# Editing a nanobody against a cyanobacterial DUF4258 protein

The target was a DUF4258 domain-containing protein from Cyanophyceae, with this sequence: MDFILSKHAADELNKAGRSQIKQEWIHRTLTTPEYLDQDNRTNTIRVWKRIPEFGNRALRVVYNPDTEPITVVTVFFDRGYKR

The binder was a nanobody (VHH), which started as: EVQLVESGGGLVQPGGSLRLSCAASGFTYSRSRAIHWVRRAPGKGEELVARLIALHGLTYYADSVKGRFTISADISKNTAYLQMNSLRVEDTAVYYCARRVGSYGSPEDVGGFTHWGQGTLVTVSS

This is the structural model for those sequences.
């Protein structure tokens, strides 16, 4: 599944503490999420998945479904996820 | 050239059912991109009726149609559908499978609906 990163998401991934996020983890979270919801105000979809190879931490990916390919607008490990 | 061809409209009595189809060409529906049905009733503006993101099985329905309408898609046929049950007179409208094409970036960069078919008329009357 193809996706692109927004400028914001790409810039955030280049910062310390987030440069460890692999494209494969984003792809996995987009395609087989453990939890998801919709934000109709921002027209985005939020998806979460724990990443076993990185301490089983929950990766949160937020994407815009109205572009082709879809645009990932935010990605980070979400400490607030308890599922 | 992007083309959207809606079909399946007609005259139906209140309580009846119709199934609308939208055949797309010039682009390919994808499981991750949103698919929309929009309607225009006489003398009224546009109303987003339904949205589908097939990858996650996510749907949105306007409150006026929730529980009565079902959006679906067959990606292999590049076709979207709207099953309309328990139709009411207020559902009378021209129905479109409109396409929203935005630039990549934040959600606020996505414009309105940019591609429309000619629509299919649904008339609900006794």
């Amino acid at each position: 599944m193809d996706f692109i990163l927004s400028k914001h998401a790409a810039d955030e991934l280049n910062k310390a503490g987030r440069s460890q996020i692999k494209q494969e983890w984003i792809h996995r979270t987009l395609t087989t999420p453990e939890y998801l919801d919709q934000d109709n105000r921002t027209n985005t979809i939020r998806v979460w998945k724990r990443i076993p190879e990185f301490g089983n931490r929950a990766l949160r990916v937020v994407y815009n479904p109205d572009t082709e390919p879809i645009t990932v607008v935010t990605v980070f490990f979400d400490r607030g996820y308890k599922r | 050239e992007v083309q959207l061809v809606e079909s399946g409209g007609g005259l139906v009595q209140p309580g009846g059912s119709l199934r609308l189809s939208c055949a797309a060409s010039g682009f390919t529906y994808s499981r991750s991109r949103a698919i929309h049905w929009v309607r225009r009733a006489p003398g009224k503006g546009e109303e987003l009726v339904a949205r589908l993101i097939a990858l996650h099985g996510l749907t949105y329905y306007a409150d006026s149609v929730k529980g009565r309408f079902t959006i679906s898609a067959d990606i292999s046929k590049n076709t979207a559908y709207l099953q309309m049950n328990s139709l009411r007179v207020e559902d009378t409208a021209v129905y479109y499978c409109a396409r929203r094409v935005g630039s990549y970036g934040s959600p606020e960069d996505v414009g309105g609906f940019t591609h429309w078919g000619q629509g299919t008329l649904v008339t609900v009357s006794s």

Numbering runs sequentially along each chain and follows no antibody scheme. Every structure and outcome here was computed, and none was confirmed by experiment.

The site spanned target strands carrying L36, Q38, N43, I45 and Y63, the neighbouring loops, and a helix at L30 and T31. In the starting model, the binder's CDR2 lay across the strands, with its H56 nestled against target P33, L36 and Y63 and hydrogen-bonded to Y63 and the L30 backbone. CDR1 and CDR3 met the acidic target loop running from P65 to E68.

Each step edited the best design so far, which we'll call the parent, and was compared with it.

## Step 1: L55I/L58R/V101I

The first step combined L55I/L58R in CDR2 with V101I in CDR3, and it underperformed the parent in silico. Binder L55 had rested against target M1, and L58 against target L36 and I45, while V101 only grazed target D66. The variant could not be placed reliably, so its contacts were unknown. A charged arginine plausibly suited that hydrophobic patch poorly, but no edit was isolated, and none was kept.

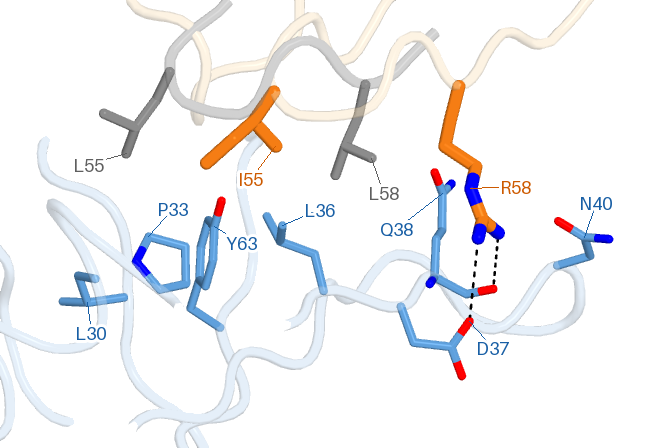
Binder L58R and L55I, with old side chains in gray and new ones in orange, near target L30, P33, L36, Q38 and Y63 in blue. Each close-up shows one of several predicted models, with close polar atoms joined by dashes; the text follows the consensus of the predictions, so the two can differ.

## Step 2: L58P/V101I/P107Q

L58P/V101I/P107Q was expected to hurt, and the parent stayed. Again the leucine covering target L36 and I45 was removed, this time for a proline, which can distort a backbone. In CDR3, binder V101 and P107 had only brushed target D66 and N43, respectively. With no dependable model of the new complex, the loss could not be traced to one edit.

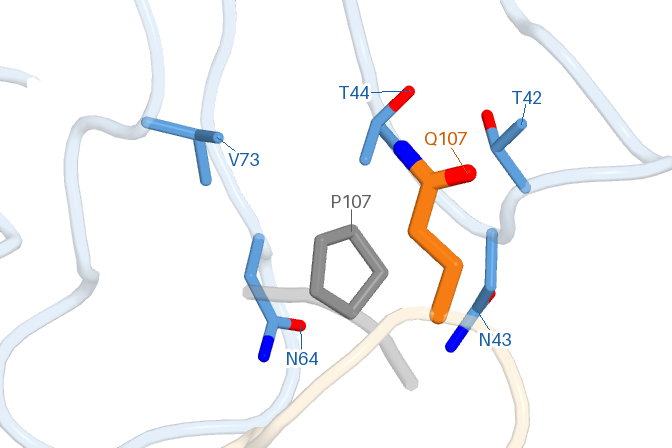
Binder P107Q with target T42, N43, T44, N64 and V73.

## Step 3: A34M/R51L/R100S

With one edit in each CDR, A34M/R51L/R100S underperformed in silico and was dropped. Binder A34 had sat against target P65, the two backbones hydrogen-bonded. Binder R51 had donated hydrogen bonds to target Q38 and N43, and R100 had formed a salt bridge with target D66. The variant's position was uncertain, and any of the edits could have mattered: methionine needs more room, leucine's side chain cannot hydrogen-bond, and serine has no charge.

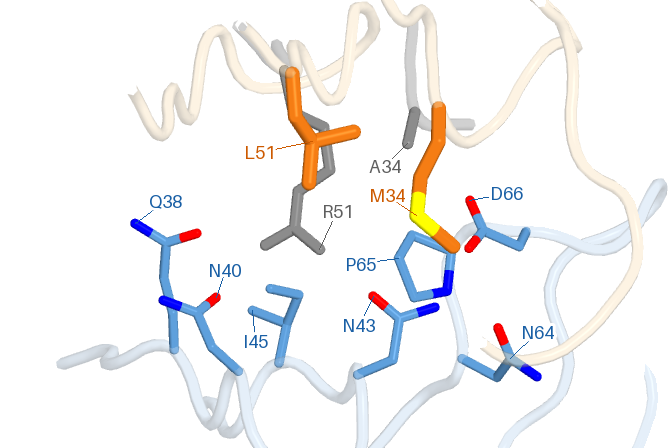
Binder A34M and R51L, laid onto the parent's pose, with target Q38, N43, I45, P65 and D66.

## Step 4: G105L

The single CDR3 edit G105L came out about level with the parent. The glycine had skimmed target N64, and the leucine found no lasting partner. A larger hydrophobic side chain apparently offered little with nothing to bury it against, and it was not retained.

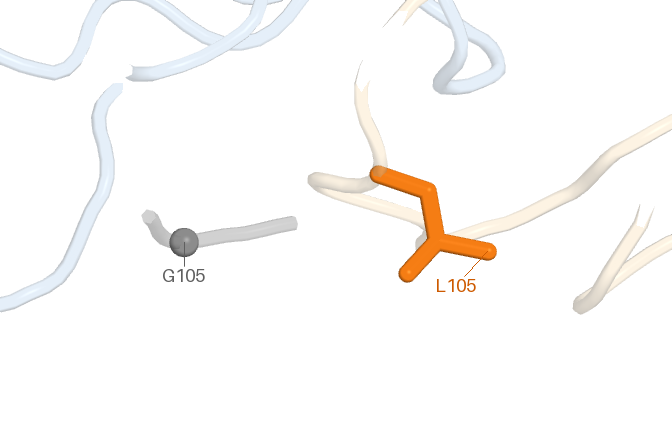
Binder G105L, with the old binder laid onto the new pose and no target residue near enough to draw.

## Step 5: Y104G

Next door, Y104G made no appreciable difference in silico. The tyrosine had made only glancing contact with target T67. The glycine lay loosely near target I4, S6, T67 and T71, while binder P107 settled against target V73. The aromatic ring seemed dispensable, but the parent remained unchanged.

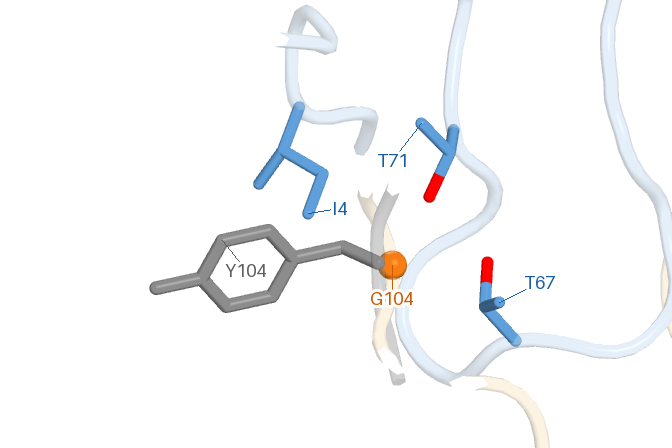
Binder Y104G with target I4, T67 and T71.

## Step 6: I53W

In CDR2, I53W alone was expected to hurt. The isoleucine had fitted against target I45 and P65, whereas the tryptophan variant yielded no trustworthy arrangement. Here we can assign the loss to one edit. Both side chains are hydrophobic, so the likely problem was size or shape, with an indole too bulky for the space. Isoleucine stayed.

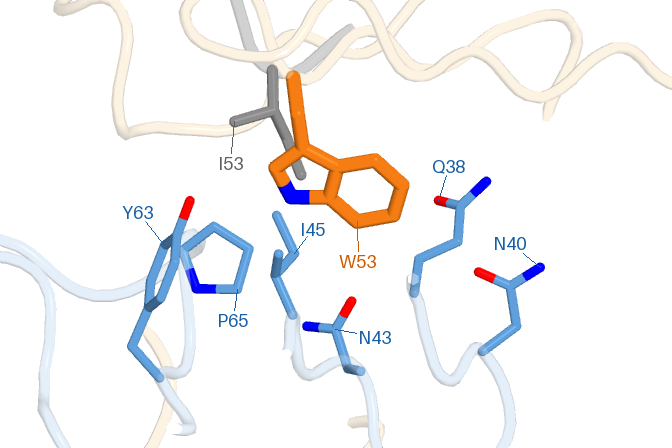
Binder I53W among target Q38, N40, N43, I45, Y63 and P65.

## Step 7: I53P/L55F/G102N

The combination I53P/L55F/G102N underperformed in silico and was set aside. It altered the CDR2 residues that had met target I45, P65 and M1, along with a CDR3 glycine whose backbone had hydrogen-bonded to that of target D66. The new contacts could not be read with confidence. Proline may have strained CDR2, or asparagine may have hindered the close approach that glycine allows.

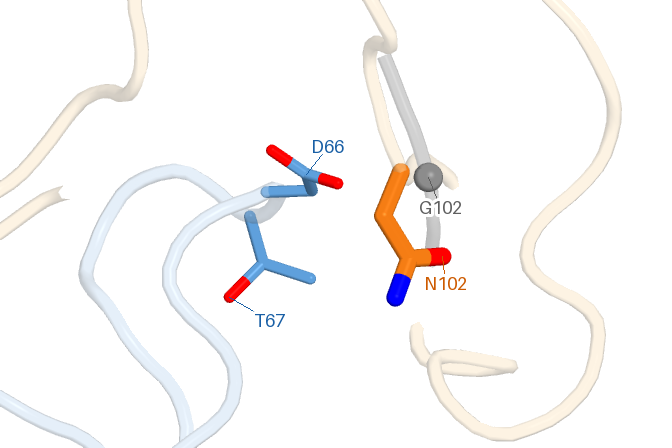
Binder G102N, superimposed on the parent's pose, beside target D66 and T67.

## Step 8: S32N/R33E/S103R

Taken together, S32N/R33E/S103R were expected to hurt. In CDR1, S32 had leaned on target M1 and R33 on target E68, while S103 in CDR3 had just reached target T67. The prediction did not settle on a binding mode. Placing glutamate beside an acidic loop suggested charge repulsion, although that edit was not tested alone. All three were discarded.

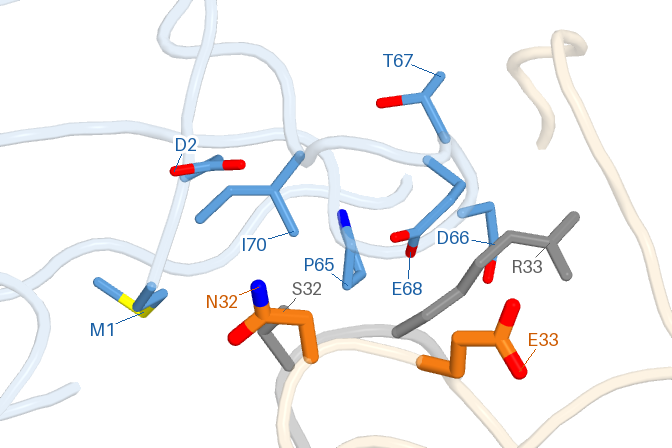
Binder S32N and R33E with target M1, D2, D66, T67, E68 and I70.

## Step 9: R33S/L58D/Y104G

R33S/L58D/Y104G underperformed in silico, leaving the parent in place. No reliable complex emerged. Since Y104G had been neutral alone, suspicion fell on the other edits. One removed the arginine beside target E68, and the other put a carboxylate, which is costly to bury, where leucine had covered target L36 and I45.

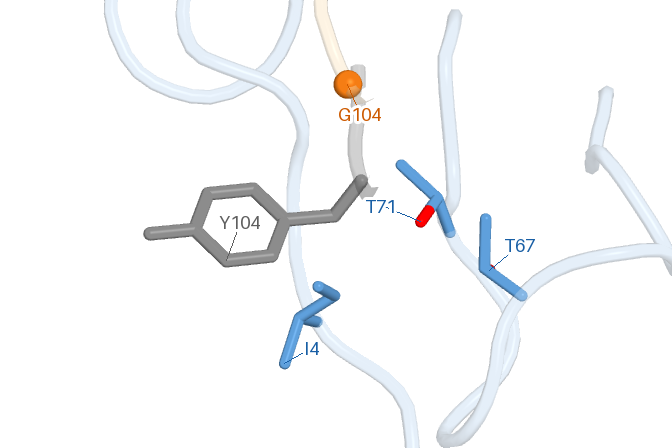
Binder Y104G, with the variant laid onto the parent's pose, near target I4, T67 and T71.

## Step 10: P107I

The CDR3 edit P107I outperformed the parent in silico and was carried forward. Proline had scarcely reached target N43. Isoleucine lay against target N40 and made a backbone-to-backbone hydrogen bond with it, while binder S106 gained contact with target R41. Replacing proline frees the backbone and restores an amide hydrogen, so the benefit may have come from the main chain as much as from the new side chain.

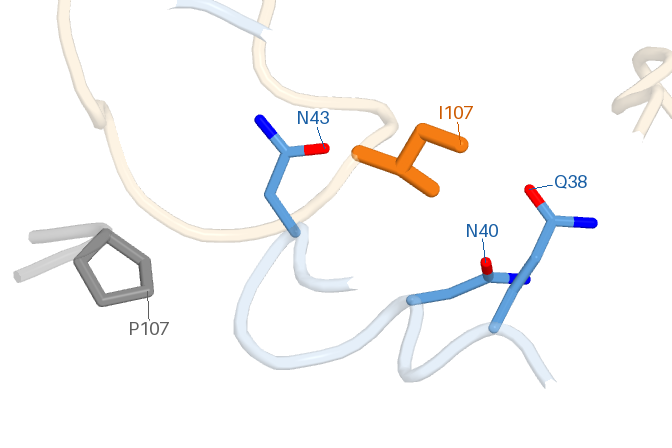
Binder P107I, with the old binder laid onto the new pose, near target Q38, N40 and N43.

## Step 11: R51N/R100S/V101I

On this new parent, R51N/R100S/V101I underperformed by a wide margin in silico and was rejected. As in step 3, the binder gave up the arginine bonded to target Q38 and N43 and the one paired with target D66, which binder V101 only grazed. Again it could not be positioned with confidence. Asparagine and serine are polar, but probably lacked the reach or charge needed. Neither step separated the two arginines' contributions.

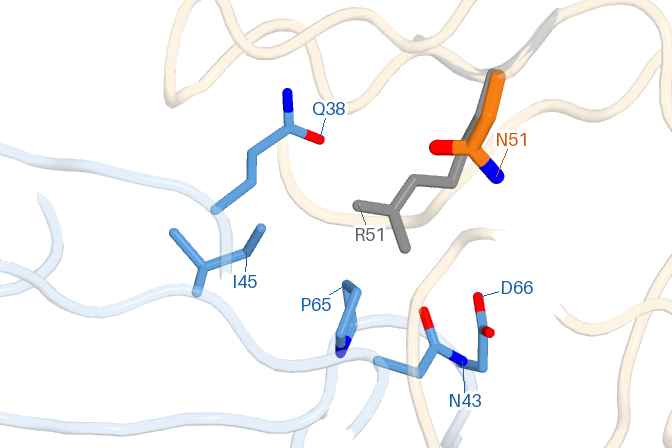
Binder R51N, overlaid on the parent's pose, with target Q38, N43, I45, P65 and D66.

## Step 12: S30T

S30T in CDR1 was expected neither to help nor to hurt. Neither serine nor threonine held a persistent contact with the target, consistent with a conservative edit outside the interface. The parent kept its serine.

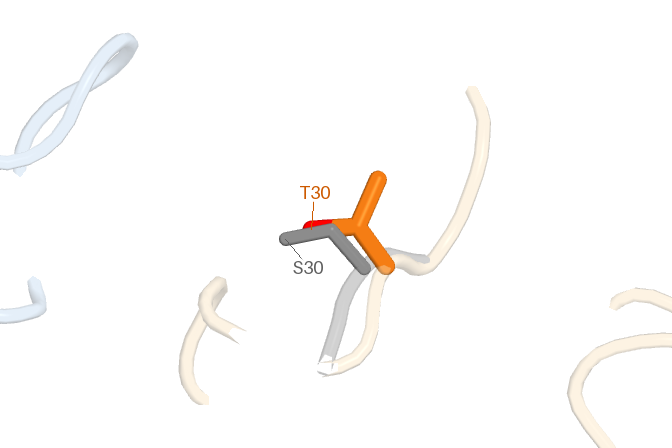
Binder S30T, with no target residue close enough to show.

## Step 13: S32L/G105V/S106P

S32L/G105V/S106P was expected to help, and the variant became the parent. In CDR1, serine had by now contacted target M1 and I70. Leucine kept both and added target Y63, a plausible gain in hydrophobic burial.

In CDR3, V105 stayed in light contact with target R41 through N43 and also brushed N40. P106 only skimmed target N40 and R41, where serine had rested more firmly on R41. Elsewhere, binder Y104 gained contact with target T44, while binder I53 lost target I45 and binder L55 lost target M1. The leucine offered the simplest explanation, but the credit belonged to the set.

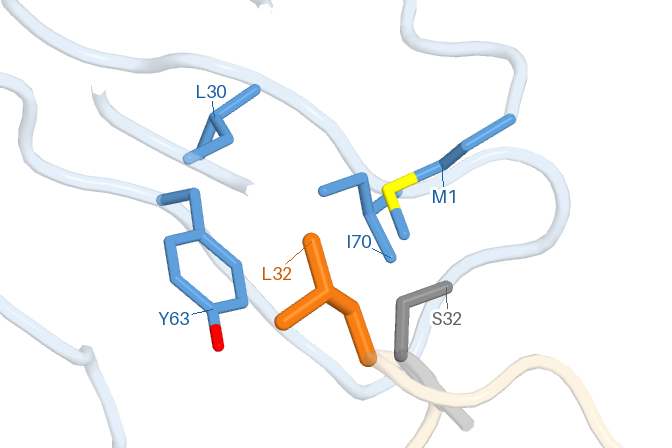
Binder S32L with target M1, L30, Y63 and I70.

## Step 14: S103G

Trimming a CDR3 side chain with S103G gave a design that outperformed the parent in silico, and the edit was kept. Both serine and glycine made only marginal contact with target N64, so the contacts did not explain the gain. Perhaps glycine let the loop adopt a more comfortable backbone shape.

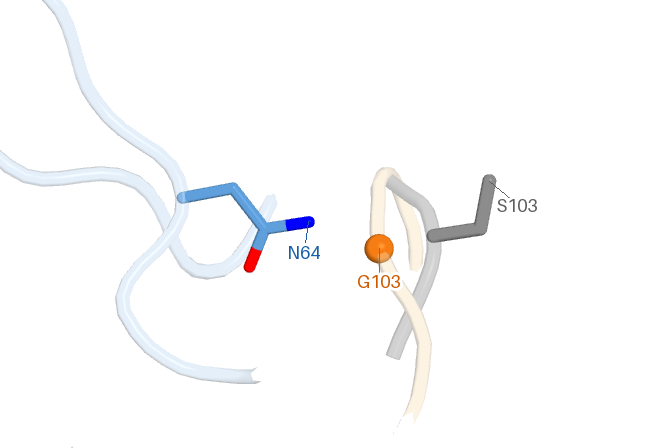
Binder S103G beside target N64.

## Step 15: R33S

Made alone, the CDR1 edit R33S was expected to hurt badly. In this parent, the arginine lay along target D66 and T67, hydrogen-bonded to the T67 backbone and formed a salt bridge with target E68. Serine still hydrogen-bonded to the T67 backbone and to E68, but the packing and salt bridge disappeared. Binder G102 also lost its backbone hydrogen bond to target N64. Hydrogen bonding alone apparently could not replace arginine's length and charge, so R33 stayed.

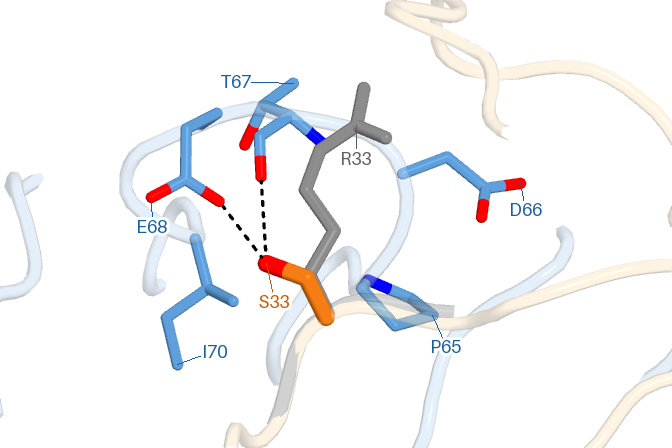
Binder R33S with target P65, D66, T67, E68 and I70.

## Step 16: Y104G

Y104G returned in the remodelled CDR3 and performed about as well as the parent in silico. The tyrosine's backbone had been hydrogen-bonded to that of target T42, which glycine only brushed. Meanwhile, binder R33 gained packing against target E68. These shifts may have offset each other, and the edit was not adopted.

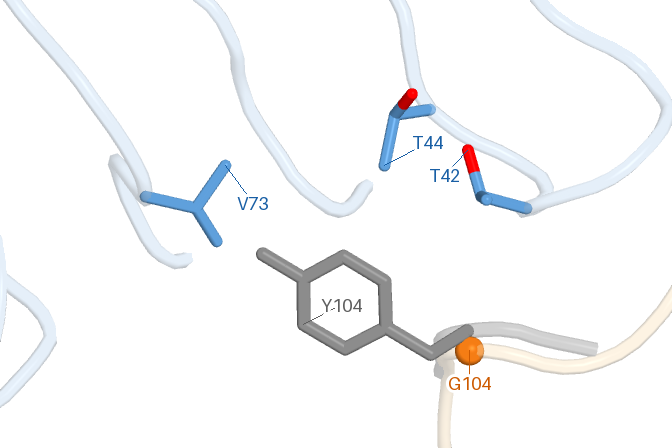
Binder Y104G with target T42, T44 and V73.

## Step 17: V110T

Farther along CDR3, V110T left the prediction essentially unchanged. Valine had no stable contact with the target, and the similarly shaped but more polar threonine gained none. Valine was retained.

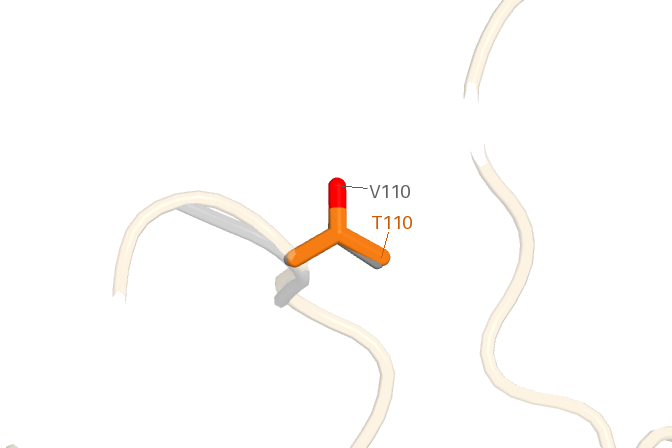
Binder V110T, with no target residue within drawing distance.

## The final design: S32L/S103G/G105V/S106P/P107I

The best design came from step 14 and carried the edits of steps 10, 13 and 14. It far outperformed the start in silico, although its predicted interface was only moderately confident.

Its sequence was: EVQLVESGGGLVQPGGSLRLSCAASGFTYSRLRAIHWVRRAPGKGEELVARLIALHGLTYYADSVKGRFTISADISKNTAYLQMNSLRVEDTAVYYCARRVGGYVPIEDVGGFTHWGQGTLVTVSS

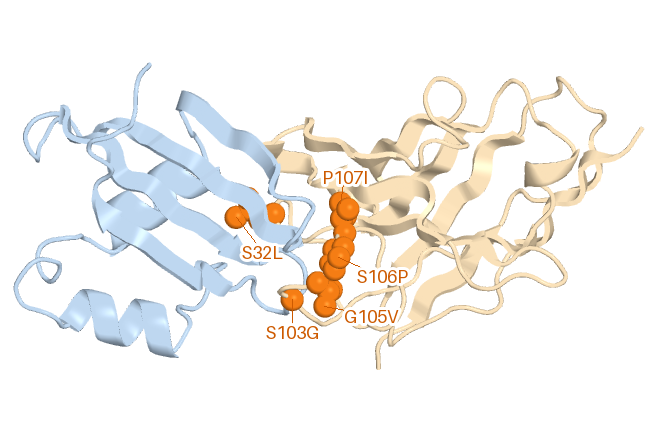
The whole final complex, with the target in pale blue, the binder in pale orange and side chains that differ from the start as orange spheres.

## What this target wanted from a binder

The predictions favored long, positive side chains facing the target's acidic loop. In the final model, binder R33 and R99 paired with target E68, and binder R100 with target D66. The evidence was clearest for R33, where serine alone caused a large loss. Small binder residues A34 and G102 bonded to the same loop's backbone, and binder R51 reached target Q38 and N43, though these three were edited only in combinations.

On the hydrophobic surface, the models favored medium aliphatic side chains: binder L32 against target L30, Y63 and I70, binder I53 against target P65, binder L55 against target T31, and binder L58 against target L36 and I45. Binder H56 combined packing with hydrogen bonds there, but was never varied.

In CDR3, they favored glycine at 103 and isoleucine at 107, whose backbone paired with target N40. The ring at binder position 104 mattered little, as did conservative edits at 30 and 110.

The predictions argued against tryptophan at binder position 53 and against shortening R33. More tentatively, because those edits came in groups, they also disfavored a negative charge at 33, a charge or proline at 58, and giving up the arginines at 51 and 100.